Designing a minibinder against a Mucilaginibacter FAS1 domain

The target is a FAS1 domain-containing protein from the bacterium Mucilaginibacter, and the sequence used here may represent just one domain of it.

Target sequence: MKKLLFMLFIVTASGGLCAQKSFAQAPVLLSGINDESDYYKFAALVRSAGIEADLKTAGTYTSLAPHNVLFRNMAPEKLDSLQNDKAKLAMVLKAHIIKGKFTKADIIKKLSLGKGKATLTNLLGQPLKLSLGADKALVVTDIKGNKANFLKFDITDPQGVIHGIDNVLMIGK

The binder is a 72-residue miniprotein that presents two helices to the target.

Starting binder sequence: KKIIRWFKRIMLKILDRFYEFMKKIIKKFLKFIRKKFGLSKKTIKKIRRKLYDPLQTIYINMYKFFRNLNSA

Co-folded model of the target and the binder:
């Protein structure tokens, strides 16, 4: 009975086969971010950047997604450079992605063990330095000295977790 | 110093709640006009961006203002 219902579900999904290629339901990258999200521009860039293989190799990952406003306010030259240079786009996006799932609680635990400082490694192999600011709020700093505050923590994603940030890493310096 | 930190936390919570409330109102408004005028998903998406963009800008500017209050 359950196997028959499962096969009927598969057949029904196959009826829409022209629009979909796989029953394995390979997750859309960053499917926790929809087009109504404050972070949809970051997700759209990740999906179009051709970095799926690198994310698949990472298995689970943590994404530091800049808010949509930060891309909208970006200088048109910088935005065009990102959109027209796939290699550069991929590098910038991988700078925002950390191998492994690091929730807010995980980050706070690492900071506690590191006396208010912790380091995570992005997919480029570069250190991301986590620290607490004067107001005890979490700040991330990249190797170029760009600093970002966290706007939102623990956005659910099937491939790990997403945190919203208020700056774009790698580009600002 | 504790009073400023407490004030920042309260203001940021209020900002987040107001921002989420305004987004809900816009979503309901867009659902209403889509049904009433039979607008396409593409058209609704365009209108949504025009309504959300100034709201998002205000949110980020106010967020950064309150976050940096102690350091100013």
């Amino acid at each position: 009975m359950k196997k028959l219902l499962f096969m009927l579900f598969i057949v029904t999904a196959s009826g829409g086969l022209c629009a979909q290629k796989s029953f394995a339901q390979a997750p859309v990258l960053l499917s926790g971010i929809n087009d109504e999200s404050d972070y949809y521009k970051f997700a759209a860039l990740v999906r179009s950047a051709g970095i799926e293989a690198d994310l698949k190799t990472a298995g689970t990952y943590t994404s530091l997604a800049p808010h949509n406003v930060l891309f909208r306010n970006m200088a048109p030259e910088k935005l065009d450079s990102l959109q027209n240079d796939k290699a550069k786009l991929a590098m910038v996006l991988k700078a925002h992605i950390i191998k492994g799932k690091f929730t807010k609680a995980d980050i706070i635990k690492k900071l506690s063990l590191g006396k208010g400082k912790a380091t995570l490694t992005n997919l480029l192999g570069q250190p991301l330095k986590l620290s607490l600011g004067a107001d005890k709020a979490l700040v991330v700093t990249d190797i170029k000295g760009n600093k970002a505050n966290f706007l939102k923590f623990d956005i659910t994603d099937p491939q790990g977790v997403i945190h919203g940030i208020d700056n774009v890493l790698m580009i600002g310096k | 110093k504790k009073i400023i930190r407490w004030f920042k936390r309260i203001m940021l919570k209020i900002l987040d709640r107001f921002y989420e409330f305004m987004k809900k109102i816009i979503k309901k408004f867009l659902k209403f006009i889509r049904k009433k005028f039979g607008l396409s998903k593409k058209t609704i998406k365009k209108i949504r961006r025009k309504l959300y963009d100034p709201l998002q800008t205000i949110y980020i500017n106010m967020y950064k203002f309150f976050r940096n209050l102690n350091s100013a």

The site on the target includes an acidic loop from Asp35 to Asp38, nearby Tyr40, a largely helical stretch from His67 to Arg72, a strand carrying Asn149 and Leu151, and the loop residues Asp135 and Asp166. All structures and outcomes here come from computation, not from experiment. Each variant mutates the binder and is compared with the working design, the best one so far.

What happens with Lys23Met/Lys64Asp, one mutation in each helix?

Prediction: computed binding goes down, so the starting sequence remains the working design. Binder Lys23 forms a salt bridge with target Asp38, while binder Lys64 lies against target Asp166 and hydrogen bonds to its backbone. The variant has no reliable pose. Losing positive charge beside these aspartates is a plausible cause, though the two effects cannot be separated.

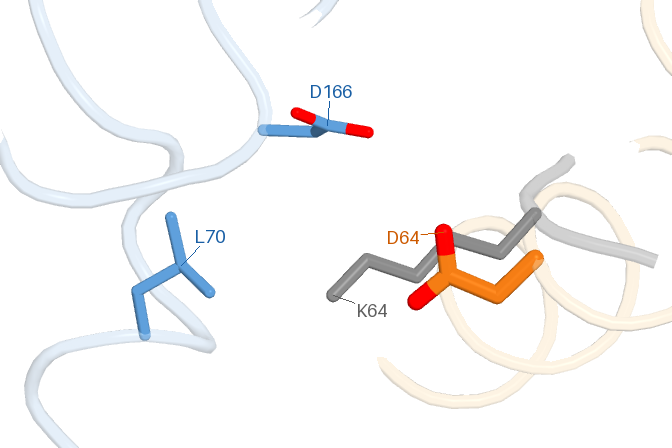
Lys64Asp near target Leu70 and Asp166, with the old side chain in gray, the new one in orange and target residues in blue. Only one of the repeated predictions is pictured each time, with dashes for its possible hydrogen bonds; the description keeps to bonds found in a majority of the models.

How does Arg9Leu/Tyr63Ile fare?

Prediction: computed binding holds about level, and neither mutation is kept. Binder position 9 hardly engages the target either way. Binder Tyr63 rests on target Leu151 and hydrogen bonds to the Phe150 backbone, whereas isoleucine only grazes Leu151. Binder Arg67 takes over that hydrogen bond and replaces Lys64 at target Asp166, which may compensate.

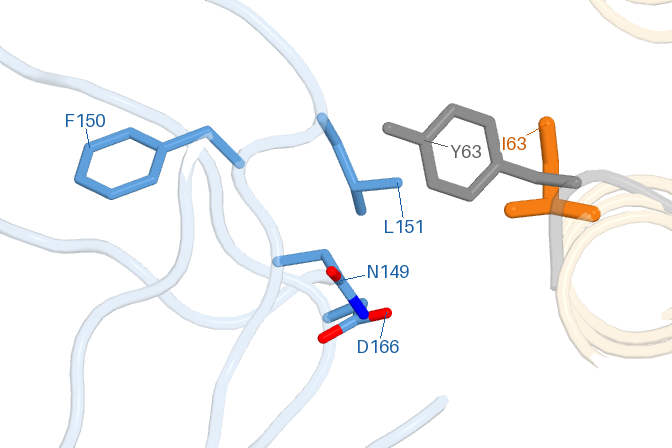
Tyr63Ile with target Phe150, Leu151 and Asp166.

What about Asp53Pro/Lys64Glu, both in the second helix?

Prediction: computed binding drops, and the pair is discarded. Binder Asp53 holds target Arg72 through a salt bridge, packing and a backbone hydrogen bond. Proline lacks the charge and tends to disrupt helices, while glutamate at 64 would bring an acid toward target Asp166. Either could explain why the model cannot place this binder with confidence.

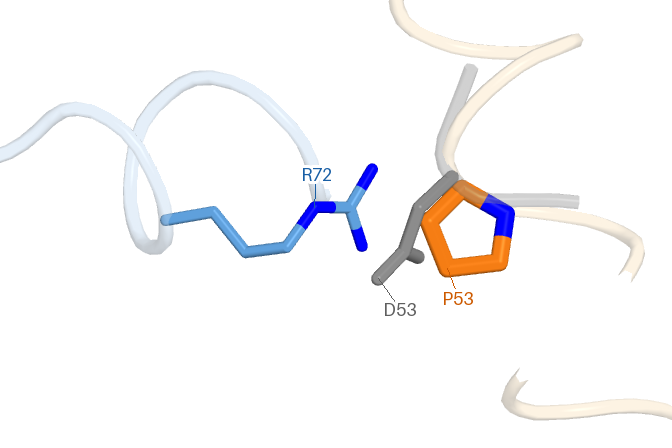
Asp53Pro beside target Arg72.

What follows from the neighboring mutations Gln56Arg/Thr57Trp?

Prediction: computed binding falls sharply, leaving the working design as it is. Binder Gln56 hydrogen bonds to target Asp38 and lies against His67, and binder Thr57 hydrogen bonds to target Arg72. No dependable pose emerges for the variant. The larger side chains may crowd the site, and the new arginine may repel target Arg72.

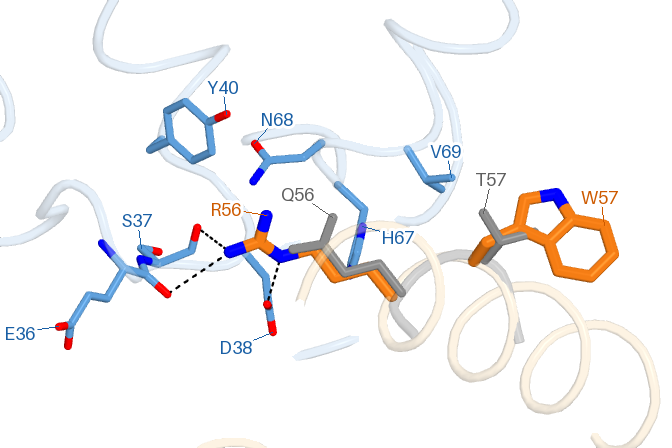
Gln56Arg/Thr57Trp among target Asp38, Tyr40, His67, Asn68 and Val69.

How does the binder respond to Lys23Tyr/Arg49Ile?

Prediction: down goes computed binding, and the variant is dropped. Besides the salt bridge from binder Lys23 to target Asp38, it gives up binder Arg49, which hydrogen bonds to and packs against target Tyr40. The resulting pose is uncertain. Both mutations remove positive charge near the target's acidic loop, which probably weakens the attraction.

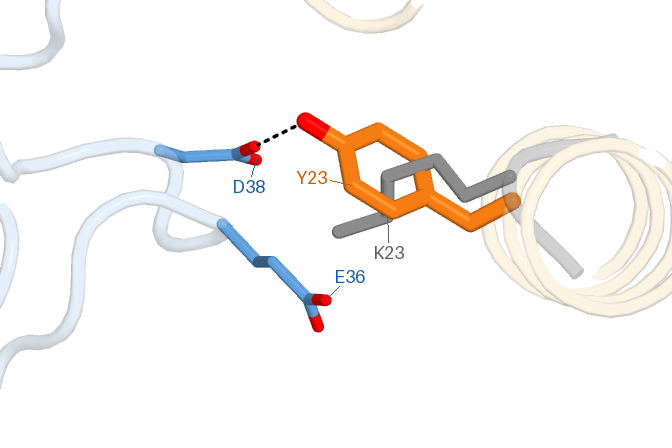
Lys23Tyr near target Glu36 and Asp38.

What does Gln56His/Arg67Trp do in the second helix?

Prediction: computed binding goes down steeply, so nothing is carried forward. Rigid rings replace flexible side chains at binder Gln56, which meets target Asp38 and His67, and binder Arg67, which rests on target Asn149. The rings may fit poorly, but without a trustworthy pose the contacts cannot show which is responsible.

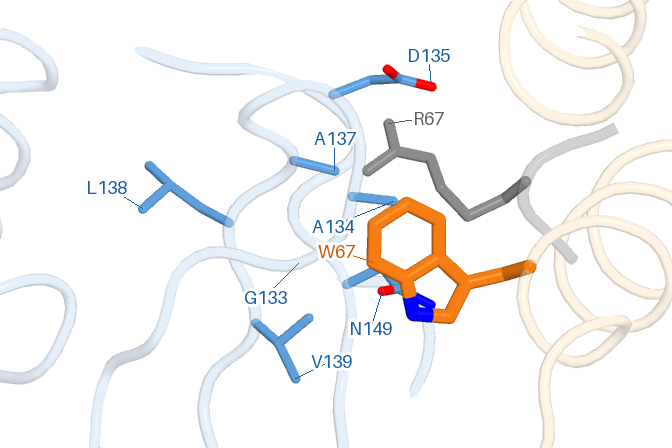
Arg67Trp near target Asp135, Val139 and Asn149.

Where does Arg48Lys/Lys64Glu lead?

Prediction: computed binding declines, and the starting sequence stays. Binder Arg48 pairs with target Asp35 and lies against Glu36. Lysine preserves that charge, while the mutation at 64 reverses one beside target Asp166. Again there is no firm pose. Every variant with an acid at 64 has lost ground, suggesting repulsion, although each carries a second mutation.

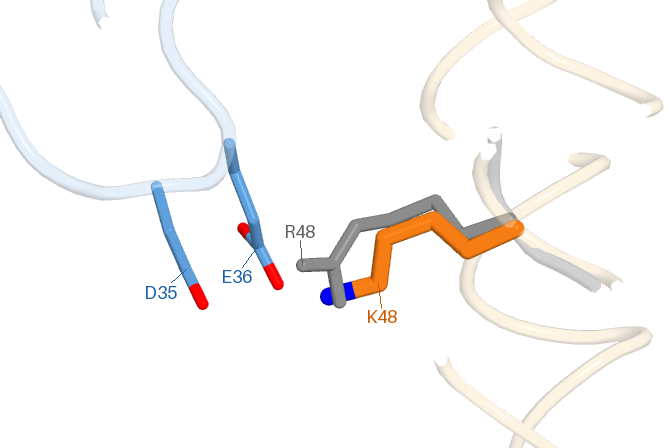
Arg48Lys beside target Asp35 and Glu36.

What is the effect of Glu20Thr/Ile60Ser, one in each helix?

Prediction: the result is lower computed binding, and the pair is set aside. Binder Glu20 sits near the like charge of target Asp38, so removing it should be harmless. Binder Ile60, however, packs against target His67, Val69 and Leu151, a patch that small, polar serine would cover poorly. That is the likelier cause, though the pose is too uncertain to confirm it.

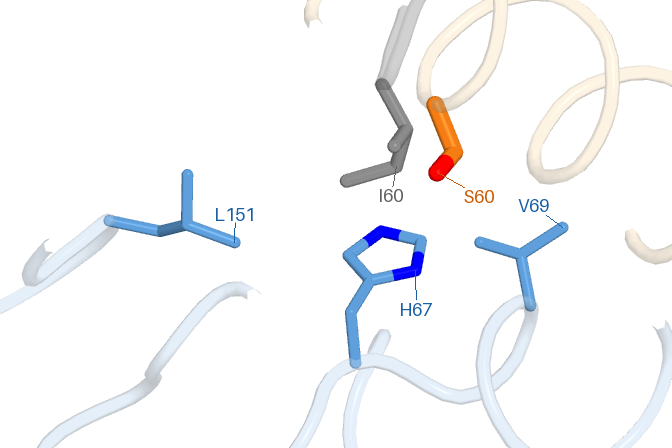
Ile60Ser with target His67, Val69 and Leu151.

How does Asp53Tyr/Gln56Glu turn out?

Prediction: computed binding goes up, and this becomes the working design. Binder Tyr53 keeps the packing and backbone hydrogen bond with target Arg72, while the salt bridge passes to binder Glu56. The glutamate also packs against target His67 and Val69, and binder Tyr19 gains a hydrogen bond to His67. Together these gains seem to outweigh trading a hydrogen bond with target Asp38 for a nearby like charge.

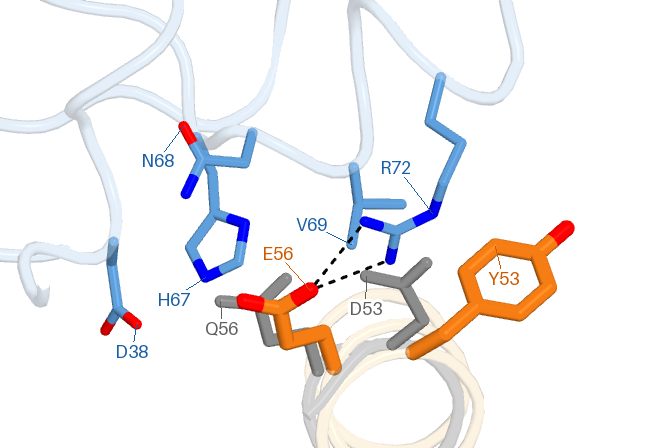
Asp53Tyr/Gln56Glu with target Asp38, His67, Val69 and Arg72.

What comes of Arg5Asn/Arg67Gln, near the two ends of the binder?

Prediction: computed binding is essentially unchanged, and both arginines stay. Binder position 5 shifts from target Lys136 to Asp135. Binder Gln67 loses arginine's current salt bridge with target Asp135 but keeps its hydrogen bond and packing with Asn149. Positive charge at these positions appears dispensable.

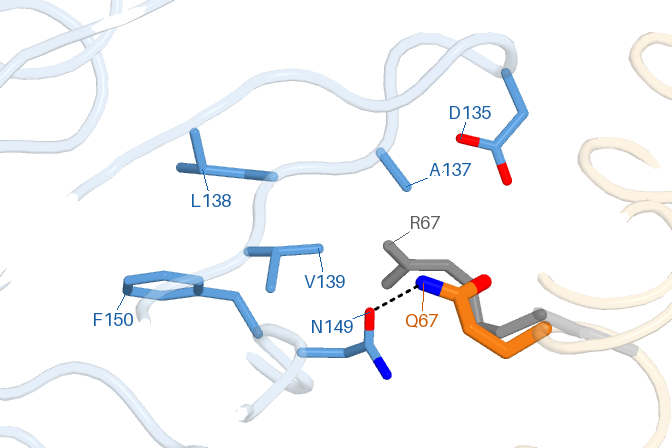
Arg67Gln near target Asp135 and Asn149.

And Asp16Asn/Lys64Phe, one in each helix?

Prediction: computed binding rises, and both mutations join the working design. Binder position 16 has no lasting contact before or after. Binder Phe64 gives up lysine's hydrogen bond to the target Asp166 backbone, but still packs there and now reaches Leu70. Binder Tyr63 trades its bond to target Phe150 for one to Asp166, Glu56 bonds to target Asn68, and Ile60 leaves target Leu151. Hydrophobic contact with Leu70 is a plausible source of the gain, though Phe64 is not tested alone.

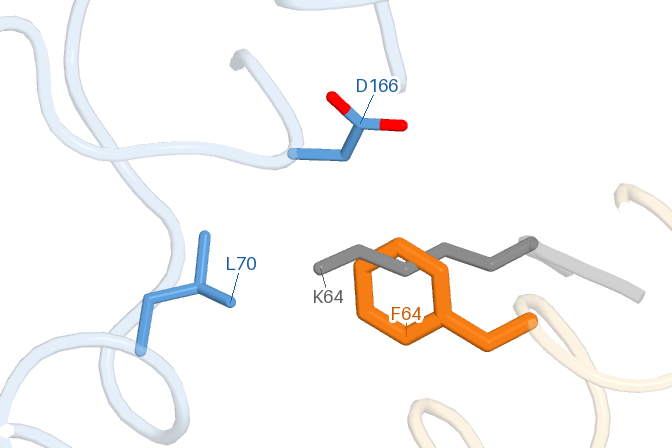
Lys64Phe with target Leu70 and Asp166.

What happens with Lys8Tyr/Glu56Val?

Prediction: computed binding plunges, and the variant is not kept. Binder Lys8 forms a salt bridge with target Asp135, whereas tyrosine finds no steady partner. Binder Glu56 engages target His67, Asn68 and Arg72, but Val56 lands on target Ile108 and Leu132 because the binder adopts a different pose. Losing these polar links may leave the original placement unanchored.

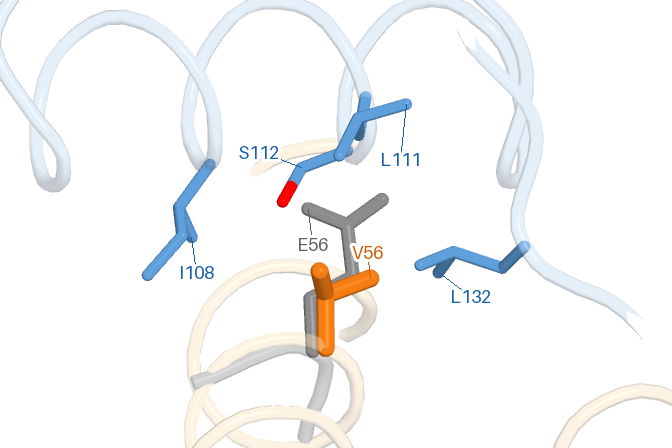
Glu56Val near target Ile108 and Leu132, with the old binder laid onto the new pose.

How does Glu56Tyr/Tyr59Ile fare in the second helix?

Prediction: there is a large fall in computed binding, and the working design stands. Binder Tyr59 only brushes target His67 and Leu151, while binder Glu56 supplies the salt bridge to target Arg72 and a hydrogen bond to Asn68. No convincing pose remains. Position 56 is the stronger suspect, since a bulky ring may not fit among these polar partners.

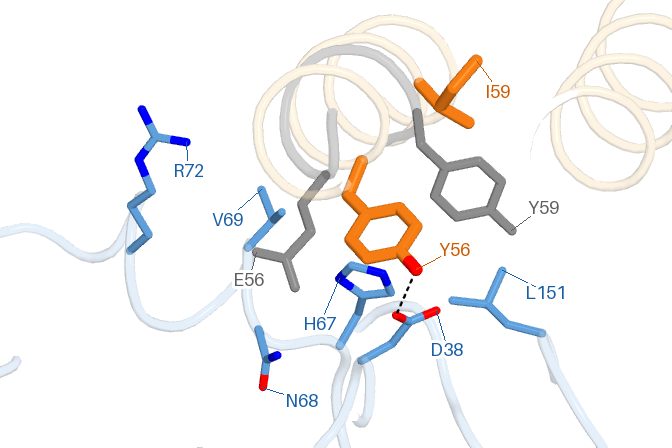
Glu56Tyr/Tyr59Ile near target His67, Asn68, Arg72 and Leu151.

What about Tyr53Asp/Glu56Ser, which restores the original residue at 53?

Prediction: computed binding climbs, making this the new working design. Binder Asp53 regains its salt bridge with target Arg72. Binder Ser56 hydrogen bonds to the same arginine, giving up glutamate's contacts with target His67 and Asn68 but also removing the like charge near Asp38. Binder Tyr52 now hydrogen bonds to target Asp38 and Asn68, perhaps because serine leaves room, and binder Arg49 bonds to the target Asp35 backbone. These gains apparently outweigh lost links from binder Arg9 to target Asp135 and binder Lys45 to target Asp35.

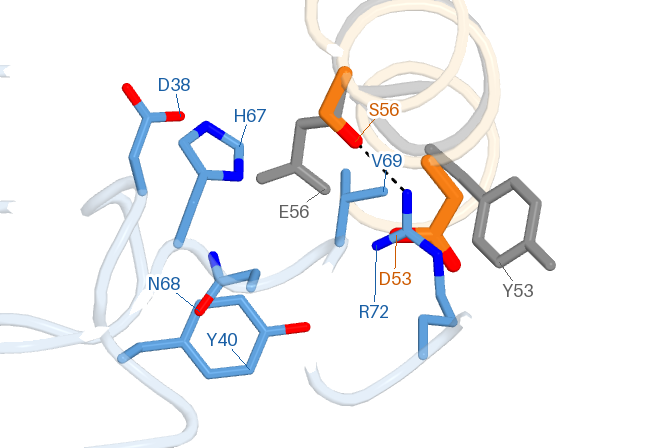
Tyr53Asp/Glu56Ser with target Asp38, His67, Asn68 and Arg72.

What does Arg5Gln/Arg49His do?

Prediction: computed binding goes down, so both arginines remain. Binder position 5 touches target Asp135 either way. Binder His49 scarcely reaches target Tyr40 and loses arginine's hydrogen bonds to it and to the Asp35 backbone. Binder Tyr52 also loses its hydrogen bonds, and Arg67 swaps its bond to target Asn149 for a salt bridge with Asp135. Arginine's reach and charge at 49 probably matter most here.

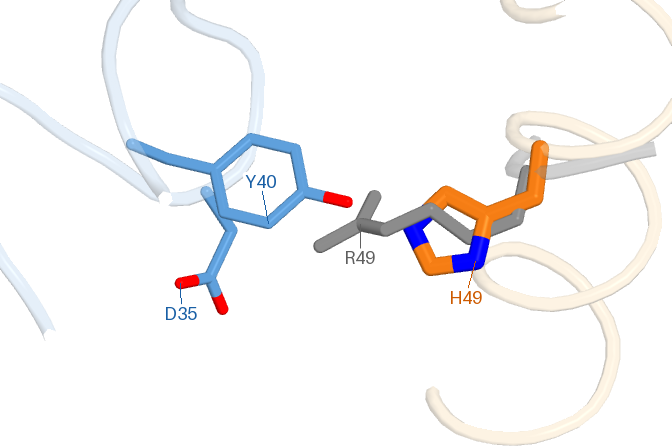
Arg49His beside target Asp35 and Tyr40.

How does the binder respond to Arg5Asn/Ile60Met?

Prediction: computed binding hardly moves, and the pair is not adopted. Binder Asn5 makes lighter contact with target Asp135 than arginine does. Binder Met60 keeps isoleucine's packing on target His67 and Val69 and extends to Leu151, suggesting that either hydrophobic side chain serves.

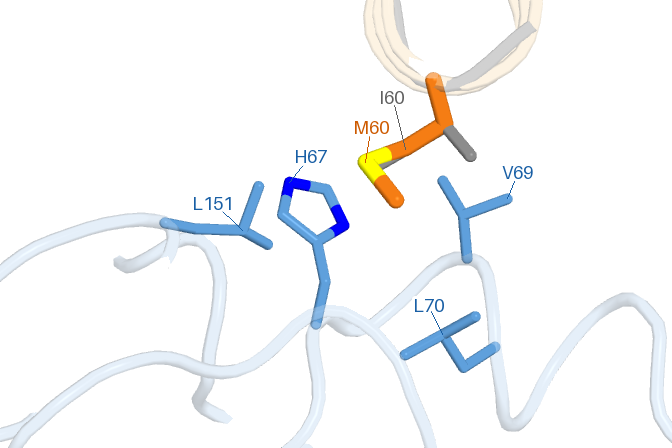
Ile60Met with target His67, Val69 and Leu151.

What follows from Arg5Asn/Lys24Arg, both in the first helix?

Prediction: computed binding stays about the same, as does the working design. Binder position 5 still rests on target Asp135, and neither lysine nor arginine at binder position 24 has a stable partner. The interface is little altered.

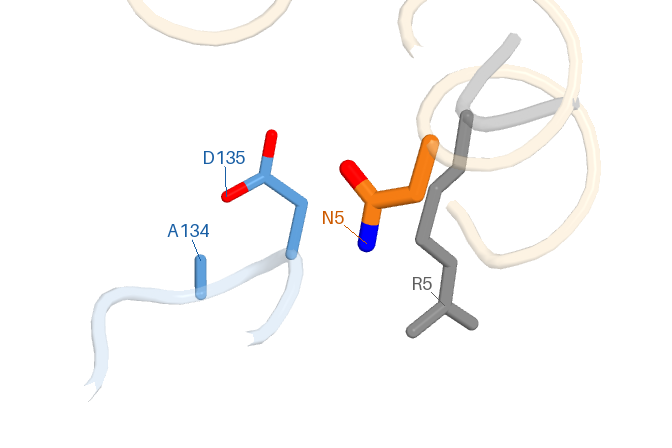
Arg5Asn beside target Ala134 and Asp135.

Where does Arg5Asn/Asn70Lys lead, with the second mutation in the binder's tail?

Prediction: computed binding shows no clear change, and neither mutation is retained. Binder Asn5 keeps the contact with target Asp135, while binder Lys70 loses asparagine's faint one. Binder Arg67 replaces Lys8 as the salt bridge partner of Asp135, so this edge of the interface seems adaptable.

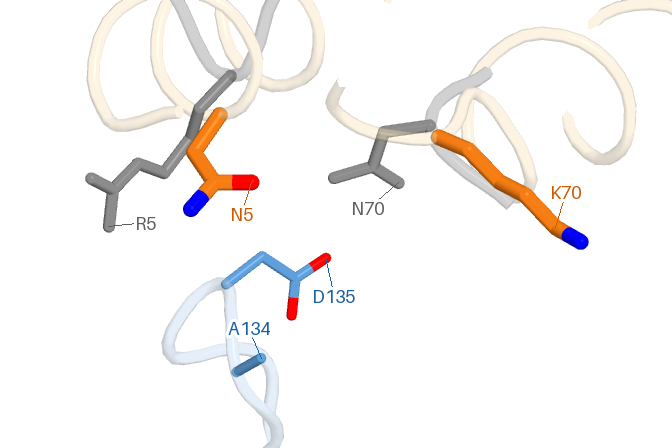
Arg5Asn/Asn70Lys near target Ala134 and Asp135.

The best design overall is the one produced by Tyr53Asp/Glu56Ser. It differs from the start by Asp16Asn/Gln56Ser/Lys64Phe, has a confidently modelled interface, and shows much higher computed binding.

Final binder sequence: KKIIRWFKRIMLKILNRFYEFMKKIIKKFLKFIRKKFGLSKKTIKKIRRKLYDPLSTIYINMYFFFRNLNSA

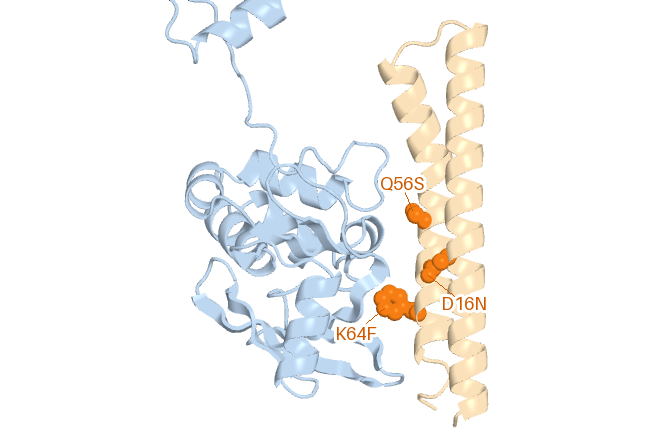
The final complex, with the target in pale blue, the binder in pale orange and side chains that differ from the start as orange spheres.

Since mutations come in pairs, preferences at single positions are inferences. The predictions favor a polar center on the binder's second helix, where Asp53, Ser56 and Thr57 hold target Arg72 and Tyr52 links target Asp38 and Asn68. An acid facing Arg72 appears useful, at either binder position 53 or 56. Beside this center, they favor isoleucine or methionine at 60 against target His67 and Val69, and phenylalanine at 64 against target Leu70. Toward the target's acidic loop they favor retaining positive side chains, especially binder Arg49, with Lys23, Lys27 and Arg48 also pairing there. Binder positions 5, 9, 24, 63, 67 and 70 tolerate at least some substitution.

The predictions disfavor variants with an acid at binder position 64, proline at 53, tryptophan at 57 or 67, serine at 60, or no arginine at 49. Position 56 calls for the most care: serine and glutamate appear in improved designs, while arginine, histidine, valine and tyrosine each accompany a large fall in computed binding.